A nanobody and its variants against a Flavobacterium DUF4406 protein

The starting design is a 123-residue nanobody that sits across helices and loops of a DUF4406 domain-containing protein from Flavobacterium, mainly through its second and third complementarity-determining regions (CDR2 and CDR3). All structures and binding effects described here are computed, not measured in the laboratory.

Target sequence: MNQTIYIAGKVTGELPEPTTDKFKKKQIELEGKGFDVVNPIEVVNNVNENWHTAMEMCLQALESCDAIFMVPCYVDSKGAKVELKRAKEMGIQIYYNLKEII

Starting nanobody sequence: EVQLVESGGGVVQPGRSLRLSCAASGFTFSYHTMHWVRQAPGKGLEWIGNIWPDSEAFYNPSLKSLVTISRDDSTNTLYLQMNSLRAEDTAIYYCARPDVEEPKFRGSPDFYWGKGTLVTVSS

Predicted structure:
Amino acid sequence: MNQTIYIAGKVTGELPEPTTDKFKKKQIELEGKGFDVVNPIEVVNNVNENWHTAMEMCLQALESCDAIFMVPCYVDSKGAKVELKRAKEMGIQIYYNLKEII
Amino acid sequence: EVQLVESGGGVVQPGRSLRLSCAASGFTFSYHTMHWVRQAPGKGLEWIGNIWPDSEAFYNPSLKSLVTISRDDSTNTLYLQMNSLRAEDTAIYYCARPDVEEPKFRGSPDFYWGKGTLVTVSS
């Protein structure tokens, strides 16, 4: 059974199509490391979803994950910082780069 | 006080290469995704690509083989390399940074724009 990893990074305030490509590329990389991946863009999947409802959906999805991956753009993302705080509270593994994953 | 100043435009012959620069100031450049966009005469805006804080770039599929975006966080400079230039590449080239957080989870942001630099591809 594979571990499940959540991708955290800046979605709100970024151009949608290249952001989808960014997160999909990260998903493929993490799948290549043997994870099942939770991608927040797929979790919310409603382009008009308000920020607060989207965050609740993403935090619920994060609660079922074994790890979180912080995409470097997270430093400019309110949502990703909330997810990082939750991951610390959960005590799950936090990765900041692919080299940390054995 | 975000400022974006493009340079390197001018008249260039078809088939040649050109490198544009964008000098950024008034914000922490290394934290932000940066974009190149162009507008040909009488046309709408055409997105060229972007580059993320980790230096990973994404491109308009129609332009992917012709352009390369890079950044130098130590000099707060964004670059656009264009190769094998054609007459249809004549345009004003803008660099841009996303501006505002939206109340929605997703959506096209507003941008801070530079003033642009004109590239004319002509023999």

Numbering is sequential along each chain and follows no antibody scheme. The binder's CDR2 lays aromatic and acidic side chains around target Lys22 and Lys25, while CDR3 reaches a nonpolar patch around target Val11 and Val44. Target Leu15 rests among binder His35, Trp47, Pro109 and Phe111. Each variant is made from the current lead and compared with it, beginning with the starting design.

The mutation p.Gly107Asn replaces a CDR3 glycine that only grazes target Glu14 and Pro16. Once it is in the sequence, affinity is predicted to be lower, and the lead is unchanged. The complex cannot be modelled reliably, but the loop may need the small size or backbone freedom of glycine.

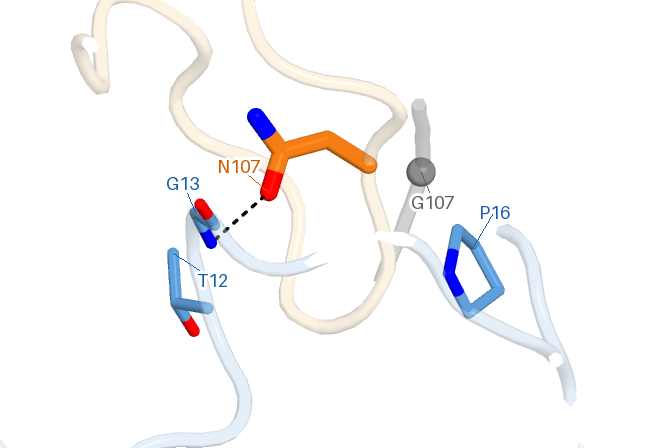
Binder p.Gly107Asn near target Thr12, Gly13 and Pro16, with the old residue gray, the new orange and the target blue, as in all close-ups. The close-ups each come from a single predicted structure, whose polar contacts are dashed; the text follows the consensus of the predictions, so the two can differ.

The next variant pairs p.Glu56Asp, at a CDR2 residue salt-bridged to target Lys22 and Lys25, with p.Pro109Val, at a CDR3 residue lying against target Gly13, Glu14 and Leu15. Its modelled interface binds about as well, and neither mutation is kept. Aspartate preserves the salt bridges and valine covers the same stretch, which suggests that similar charge and nonpolar bulk suffice.

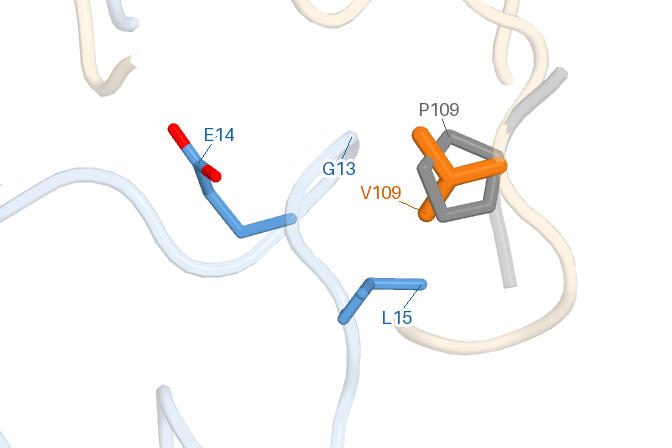
Binder p.Pro109Val beside target Gly13, Glu14 and Leu15.

In CDR1, p.Tyr31Asn exchanges an aromatic ring resting on target Val75 for a small amide. This variant is predicted to bind more strongly, and it becomes the current lead. Asparagine still touches Val75, so the contacts do not explain the gain; a smaller polar residue may simply be easier to accommodate.

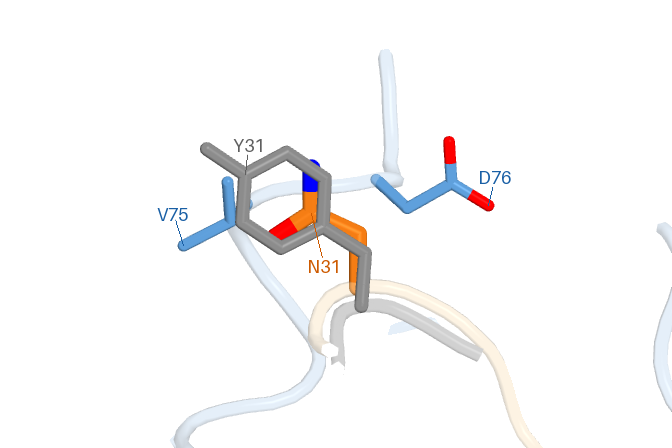
Binder p.Tyr31Asn beside target Val75 and Asp76.

The mutation p.Phe105Val shrinks a CDR3 residue that nestles against target Val11, Val44 and Ala54 and hydrogen-bonds through its backbone to Thr12 and Glu49. With valine in place, affinity is expected to be lower, so phenylalanine stays. Valine meets only target Asn48, and binder Pro103 and Arg106 lose their hydrogen bonds to the target backbone, although binder His32 gains one to target Asp76. The ring therefore seems to anchor the surrounding loop in a patch that valine cannot reach.

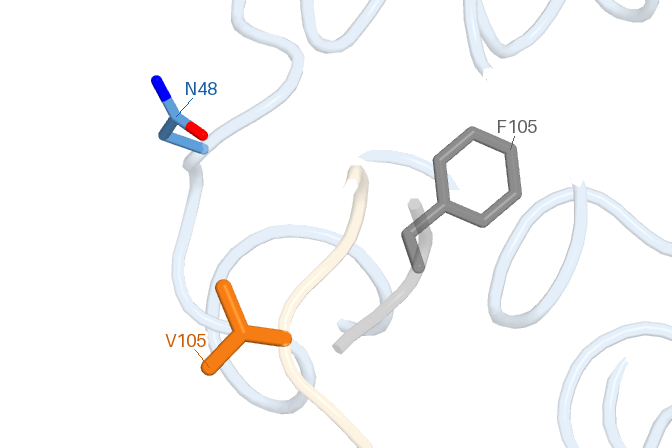
Binder p.Phe105Val near target Asn48, with the old binder superimposed on the new pose.

Two aromatic exchanges come together in p.Trp52Phe and p.Phe105Trp. Binder Trp52, in CDR2, contacts target Glu14, Thr19, Lys22 and Cys73, while Phe105 occupies the nonpolar patch. The interface is predicted to bind far worse, and the pair is dropped. No dependable bound structure emerges. A smaller ring at 52 could leave a gap and a larger one at 105 could crowd the patch, but their effects cannot be separated.

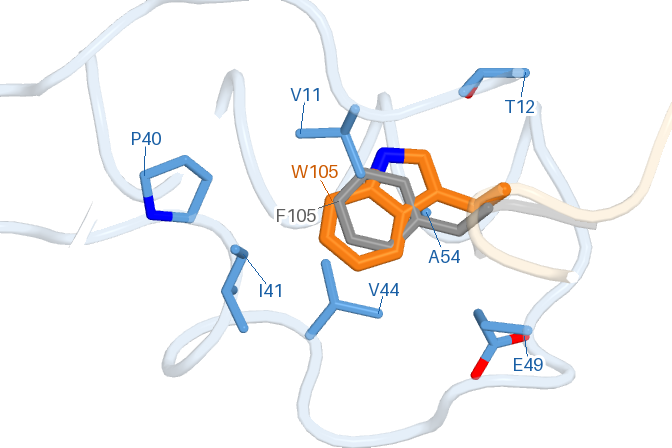
Binder p.Phe105Trp among target Val11, Pro40, Ile41, Val44 and Ala54.

On its own, p.Trp52Pro removes the indole that spans target Glu14, Thr19, Lys22 and Cys73. The variant is expected to bind far less strongly and is set aside. Its placement is uncertain, but proline offers much less surface than tryptophan and may also distort CDR2.

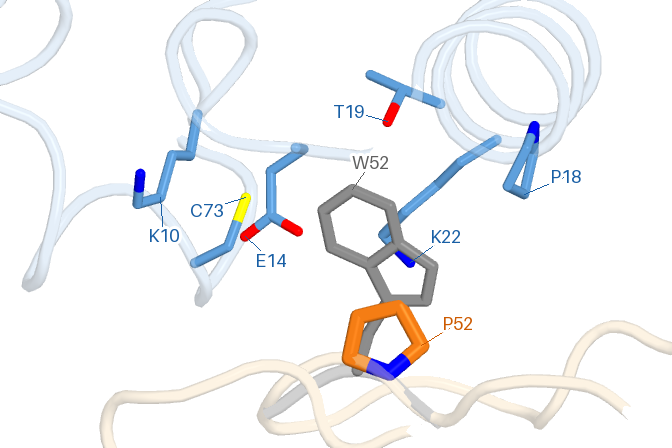
Binder p.Trp52Pro, overlaid on the earlier pose, near target Glu14, Thr19, Lys22 and Cys73.

Within CDR3, p.Pro103Ile alters a residue that shares a backbone hydrogen bond with target Trp51, and p.Gly107Phe adds a ring beside target Glu14 and Pro16. Once both are present, predicted affinity is far lower, and neither is retained. No trustworthy contacts can be assigned. Replacing proline and glycine may reshape the loop, consistent with the earlier result at 107, though either mutation could be responsible.

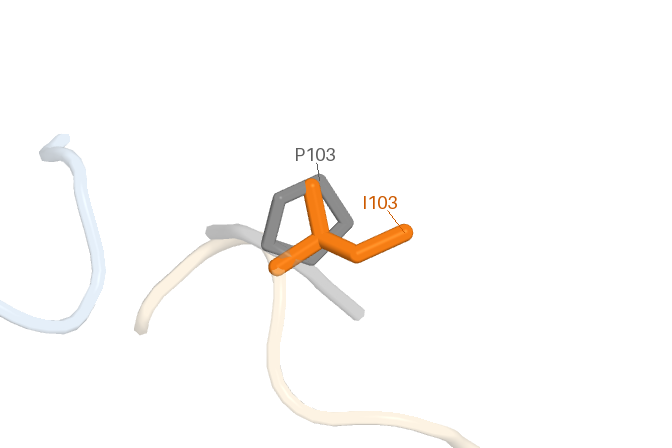
Binder p.Pro103Ile, with no target residue near enough to be drawn.

The mutation p.Lys104His changes a CDR3 residue in only glancing contact with target Thr12, Asn48, Glu49 and Trp51. The computed interface binds much as before, and lysine remains. Histidine settles against target Asn48, apparently trading one modest contribution for another.

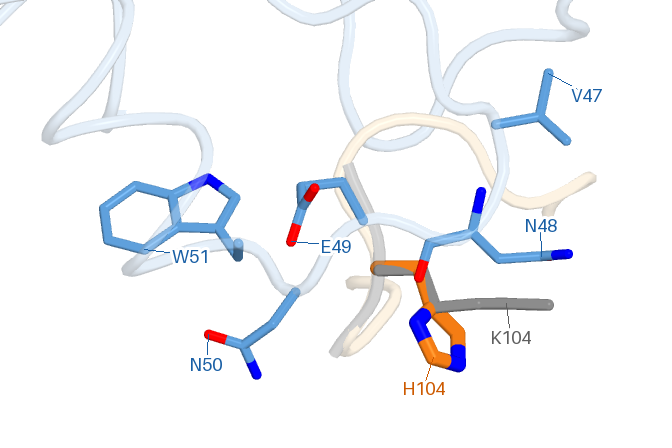
Binder p.Lys104His alongside the target segment from Val47 to Trp51.

Another variant combines p.Asn31Asp, at the residue touching target Val75, with p.Ser108Thr, at a CDR3 serine that brushes target Leu15 and Pro16. It is predicted to bind more strongly, and both mutations enter the current lead. Binder Thr108 now presses on Leu15, Asp31 only skims target Val75 and Asp76, and binder His32 gains a hydrogen bond to Asp76. The added methyl group of threonine or a shift in CDR1 could account for the gain, but neither mutation is tested alone.

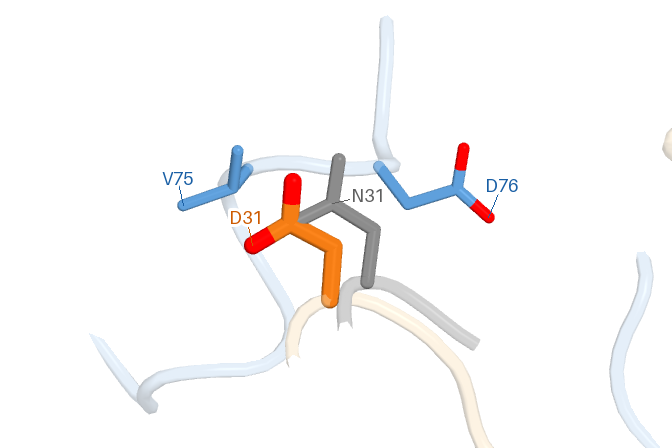
Binder p.Asn31Asp next to target Val75 and Asp76.

The mutation p.Asn50His, at a CDR2 residue lightly touching target Pro18, comes with p.Arg106Phe. Binder Arg106 lies along target Val11, Pro16 and Ile41 and hydrogen-bonds to Thr20 and the Pro16 backbone. With these in the sequence, affinity is expected to be far lower, and the lead stands. The binding geometry is unresolved. Phenylalanine cannot supply arginine's side-chain hydrogen bonds, a plausible cause, although the bulkier histidine may contribute.

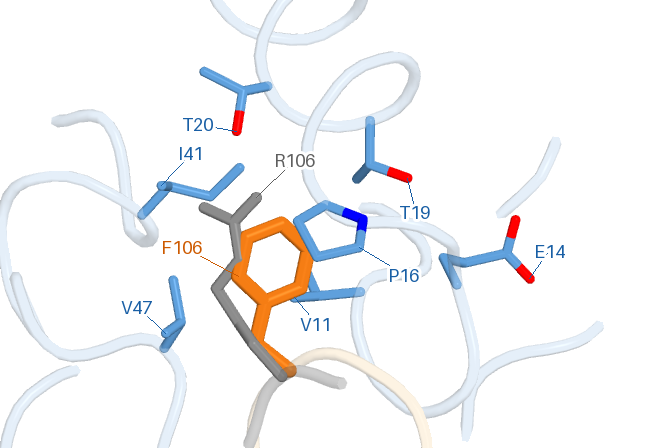
Binder p.Arg106Phe among target Val11, Pro16, Thr20 and Ile41.

Together, p.Glu56Ser and p.Phe105Lys replace the acid that pairs with target Lys22 and Lys25 and the ring that meets target Val11, Val44 and Ala54. The modelled interface binds far worse, and both are discarded. The variant has no well-defined position on the target. Serine cannot form salt bridges and lysine would bring charge into a nonpolar patch, so both may be costly.

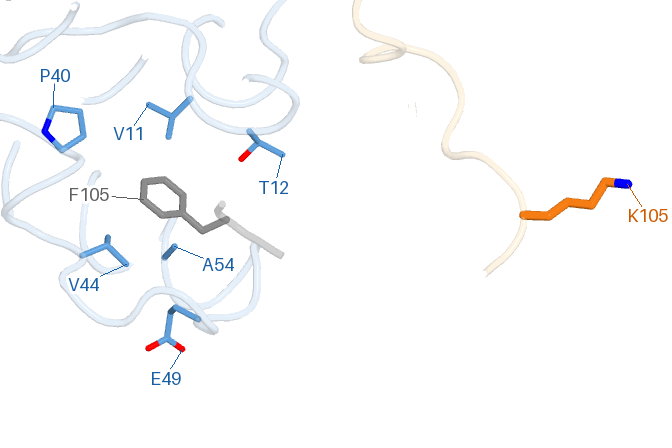
Binder p.Phe105Lys, overlaid on the earlier pose, near target Val11, Val44 and Ala54.

The pair p.Trp52Met and p.Phe105Tyr changes the indole between target Glu14 and Cys73 and the ring against target Val44 and Ala54. This variant is computed to bind far less strongly and is not carried forward. Without a reliable structure the cause is conjectural: methionine lacks the broad, flat face of tryptophan, and the tyrosine hydroxyl may fit poorly among nonpolar side chains.

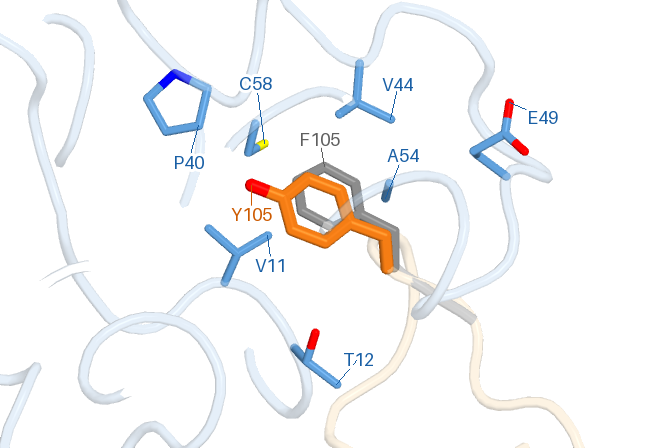
Binder p.Phe105Tyr among target Val11, Val44, Ala54 and Cys58.

Next, p.His32Tyr replaces the CDR1 partner of target Asp76, while p.Pro109Thr replaces the proline covering target Gly13 to Leu15. Once both are introduced, predicted affinity is far lower, leaving the lead as it is. The new contacts cannot be established. Position 109 earlier accepted valine, which resembles threonine in shape, so the loss may stem from threonine's polarity, the larger ring at 32, or both.

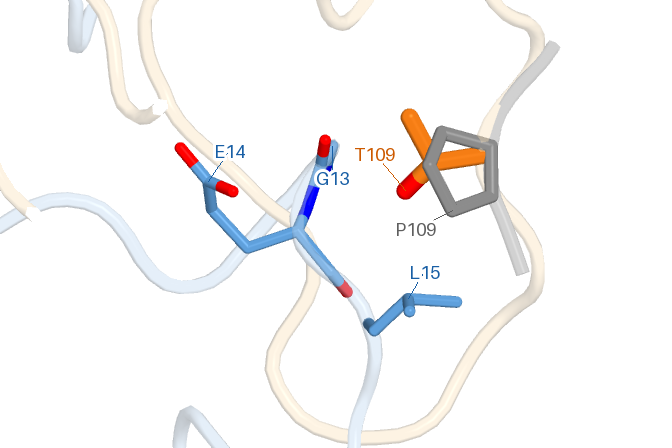
Binder p.Pro109Thr, overlaid on the earlier pose, beside target Gly13, Glu14 and Leu15.

The single mutation p.Trp52Leu puts a branched aliphatic side chain where tryptophan meets target Glu14, Thr19, Lys22 and Cys73. The interface is expected to bind far worse, and tryptophan is retained. No convincing complex is obtained. Taken with the proline, phenylalanine and methionine variants, this suggests that nonpolar character is insufficient and that the size and shape of the indole matter.

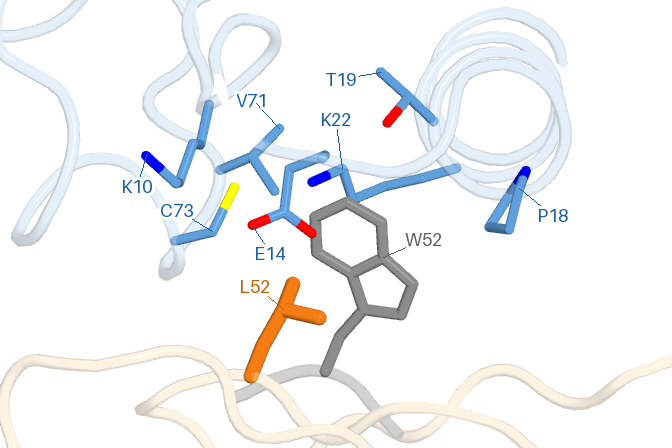
Binder p.Trp52Leu among target Glu14, Thr19, Lys22 and Cys73.

In CDR2, p.Asp54Leu and p.Glu56Trp exchange two acids for hydrophobic residues. Both acids form salt bridges with target Lys22; Asp54 also touches target Pro72, while Glu56 pairs with target Lys25 and lies near the like-charged Glu29. The variant is predicted to bind far less strongly and is rejected. Its bound arrangement is uncertain, but leaving the lysines without partners probably outweighs any relief of repulsion from Glu29.

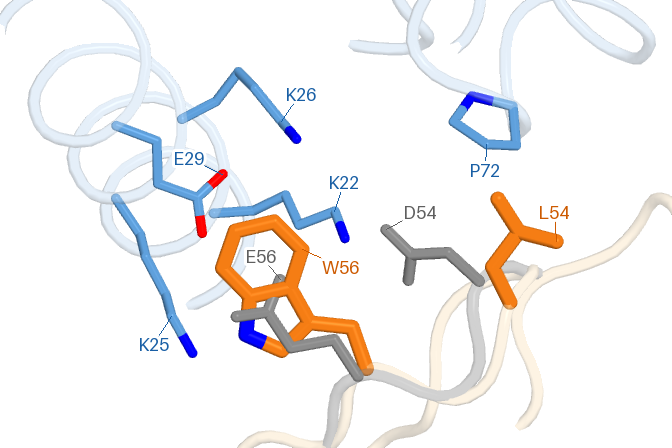
Binder p.Asp54Leu and p.Glu56Trp, overlaid on the earlier pose, near target Lys22, Lys25, Glu29 and Pro72.

The mutation p.Glu102Pro replaces a CDR3 glutamate that scarcely reaches target Thr12. With proline in the sequence, predicted affinity is far higher, and the variant becomes the current lead. Pro102 rests on Thr12, and the neighbouring binder Glu101 gains a salt bridge with target Lys10, contact with Thr12 and a hydrogen bond to the backbone of target Lys78. Proline restricts backbone rotation, so it may hold the loop in a shape that presents Glu101 to the target.

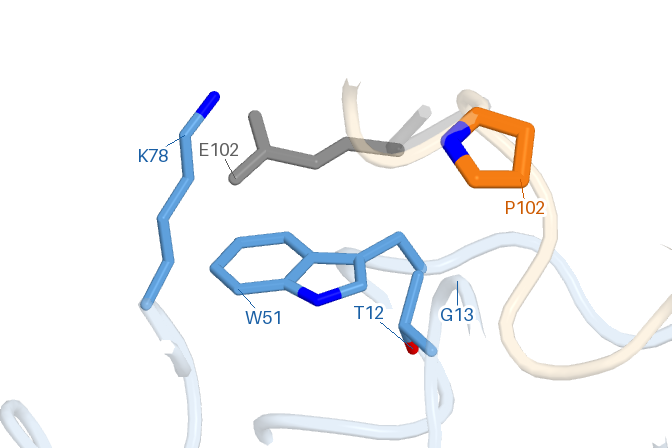
Binder p.Glu102Pro near target Thr12, Gly13, Trp51 and Lys78.

This variant ranks highest in the series. It differs from the start by p.Tyr31Asp, p.Glu102Pro and p.Ser108Thr, and is predicted to bind far better, through a confidently modelled interface.

Final nanobody sequence: EVQLVESGGGVVQPGRSLRLSCAASGFTFSDHTMHWVRQAPGKGLEWIGNIWPDSEAFYNPSLKSLVTISRDDSTNTLYLQMNSLRAEDTAIYYCARPDVEPPKFRGTPDFYWGKGTLVTVSS

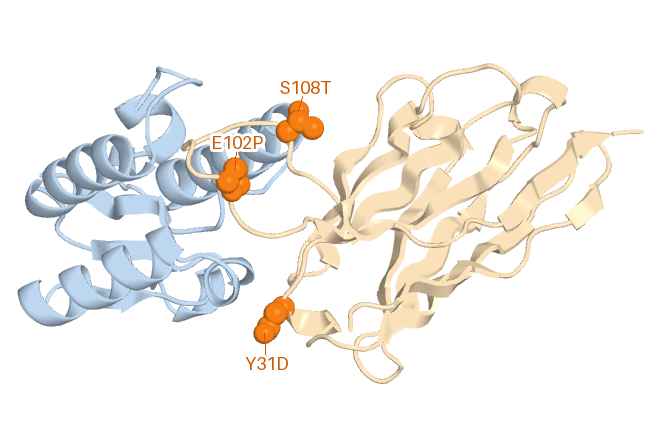
The whole final complex, with the target pale blue, the binder pale orange and the side chains that differ from the start as orange spheres.

Against this target, the predictions favor an interface carried by two aromatic binder residues: tryptophan at 52, spanning target Glu14 and Cys73, and phenylalanine at 105, in the patch of target Val11, Val44 and Ala54. They also favor acids at binder positions 54 and 56 facing target Lys22 and Lys25, with either acid apparently serving at 56, and arginine at 106 to combine packing with hydrogen bonds. The evidence for these charged positions comes only from paired mutations.

In the binder's CDR3, the predicted preference is for proline at 102 beside Glu101, glycine at 107, and compact side chains against target Leu15, such as threonine at 108 and proline or valine at 109. In CDR1, a small polar residue is preferred to tyrosine at 31. The predictions argue against shrinking either aromatic anchor or removing the CDR2 acids and, less directly, against adding bulk, a hydroxyl or a charge at 105.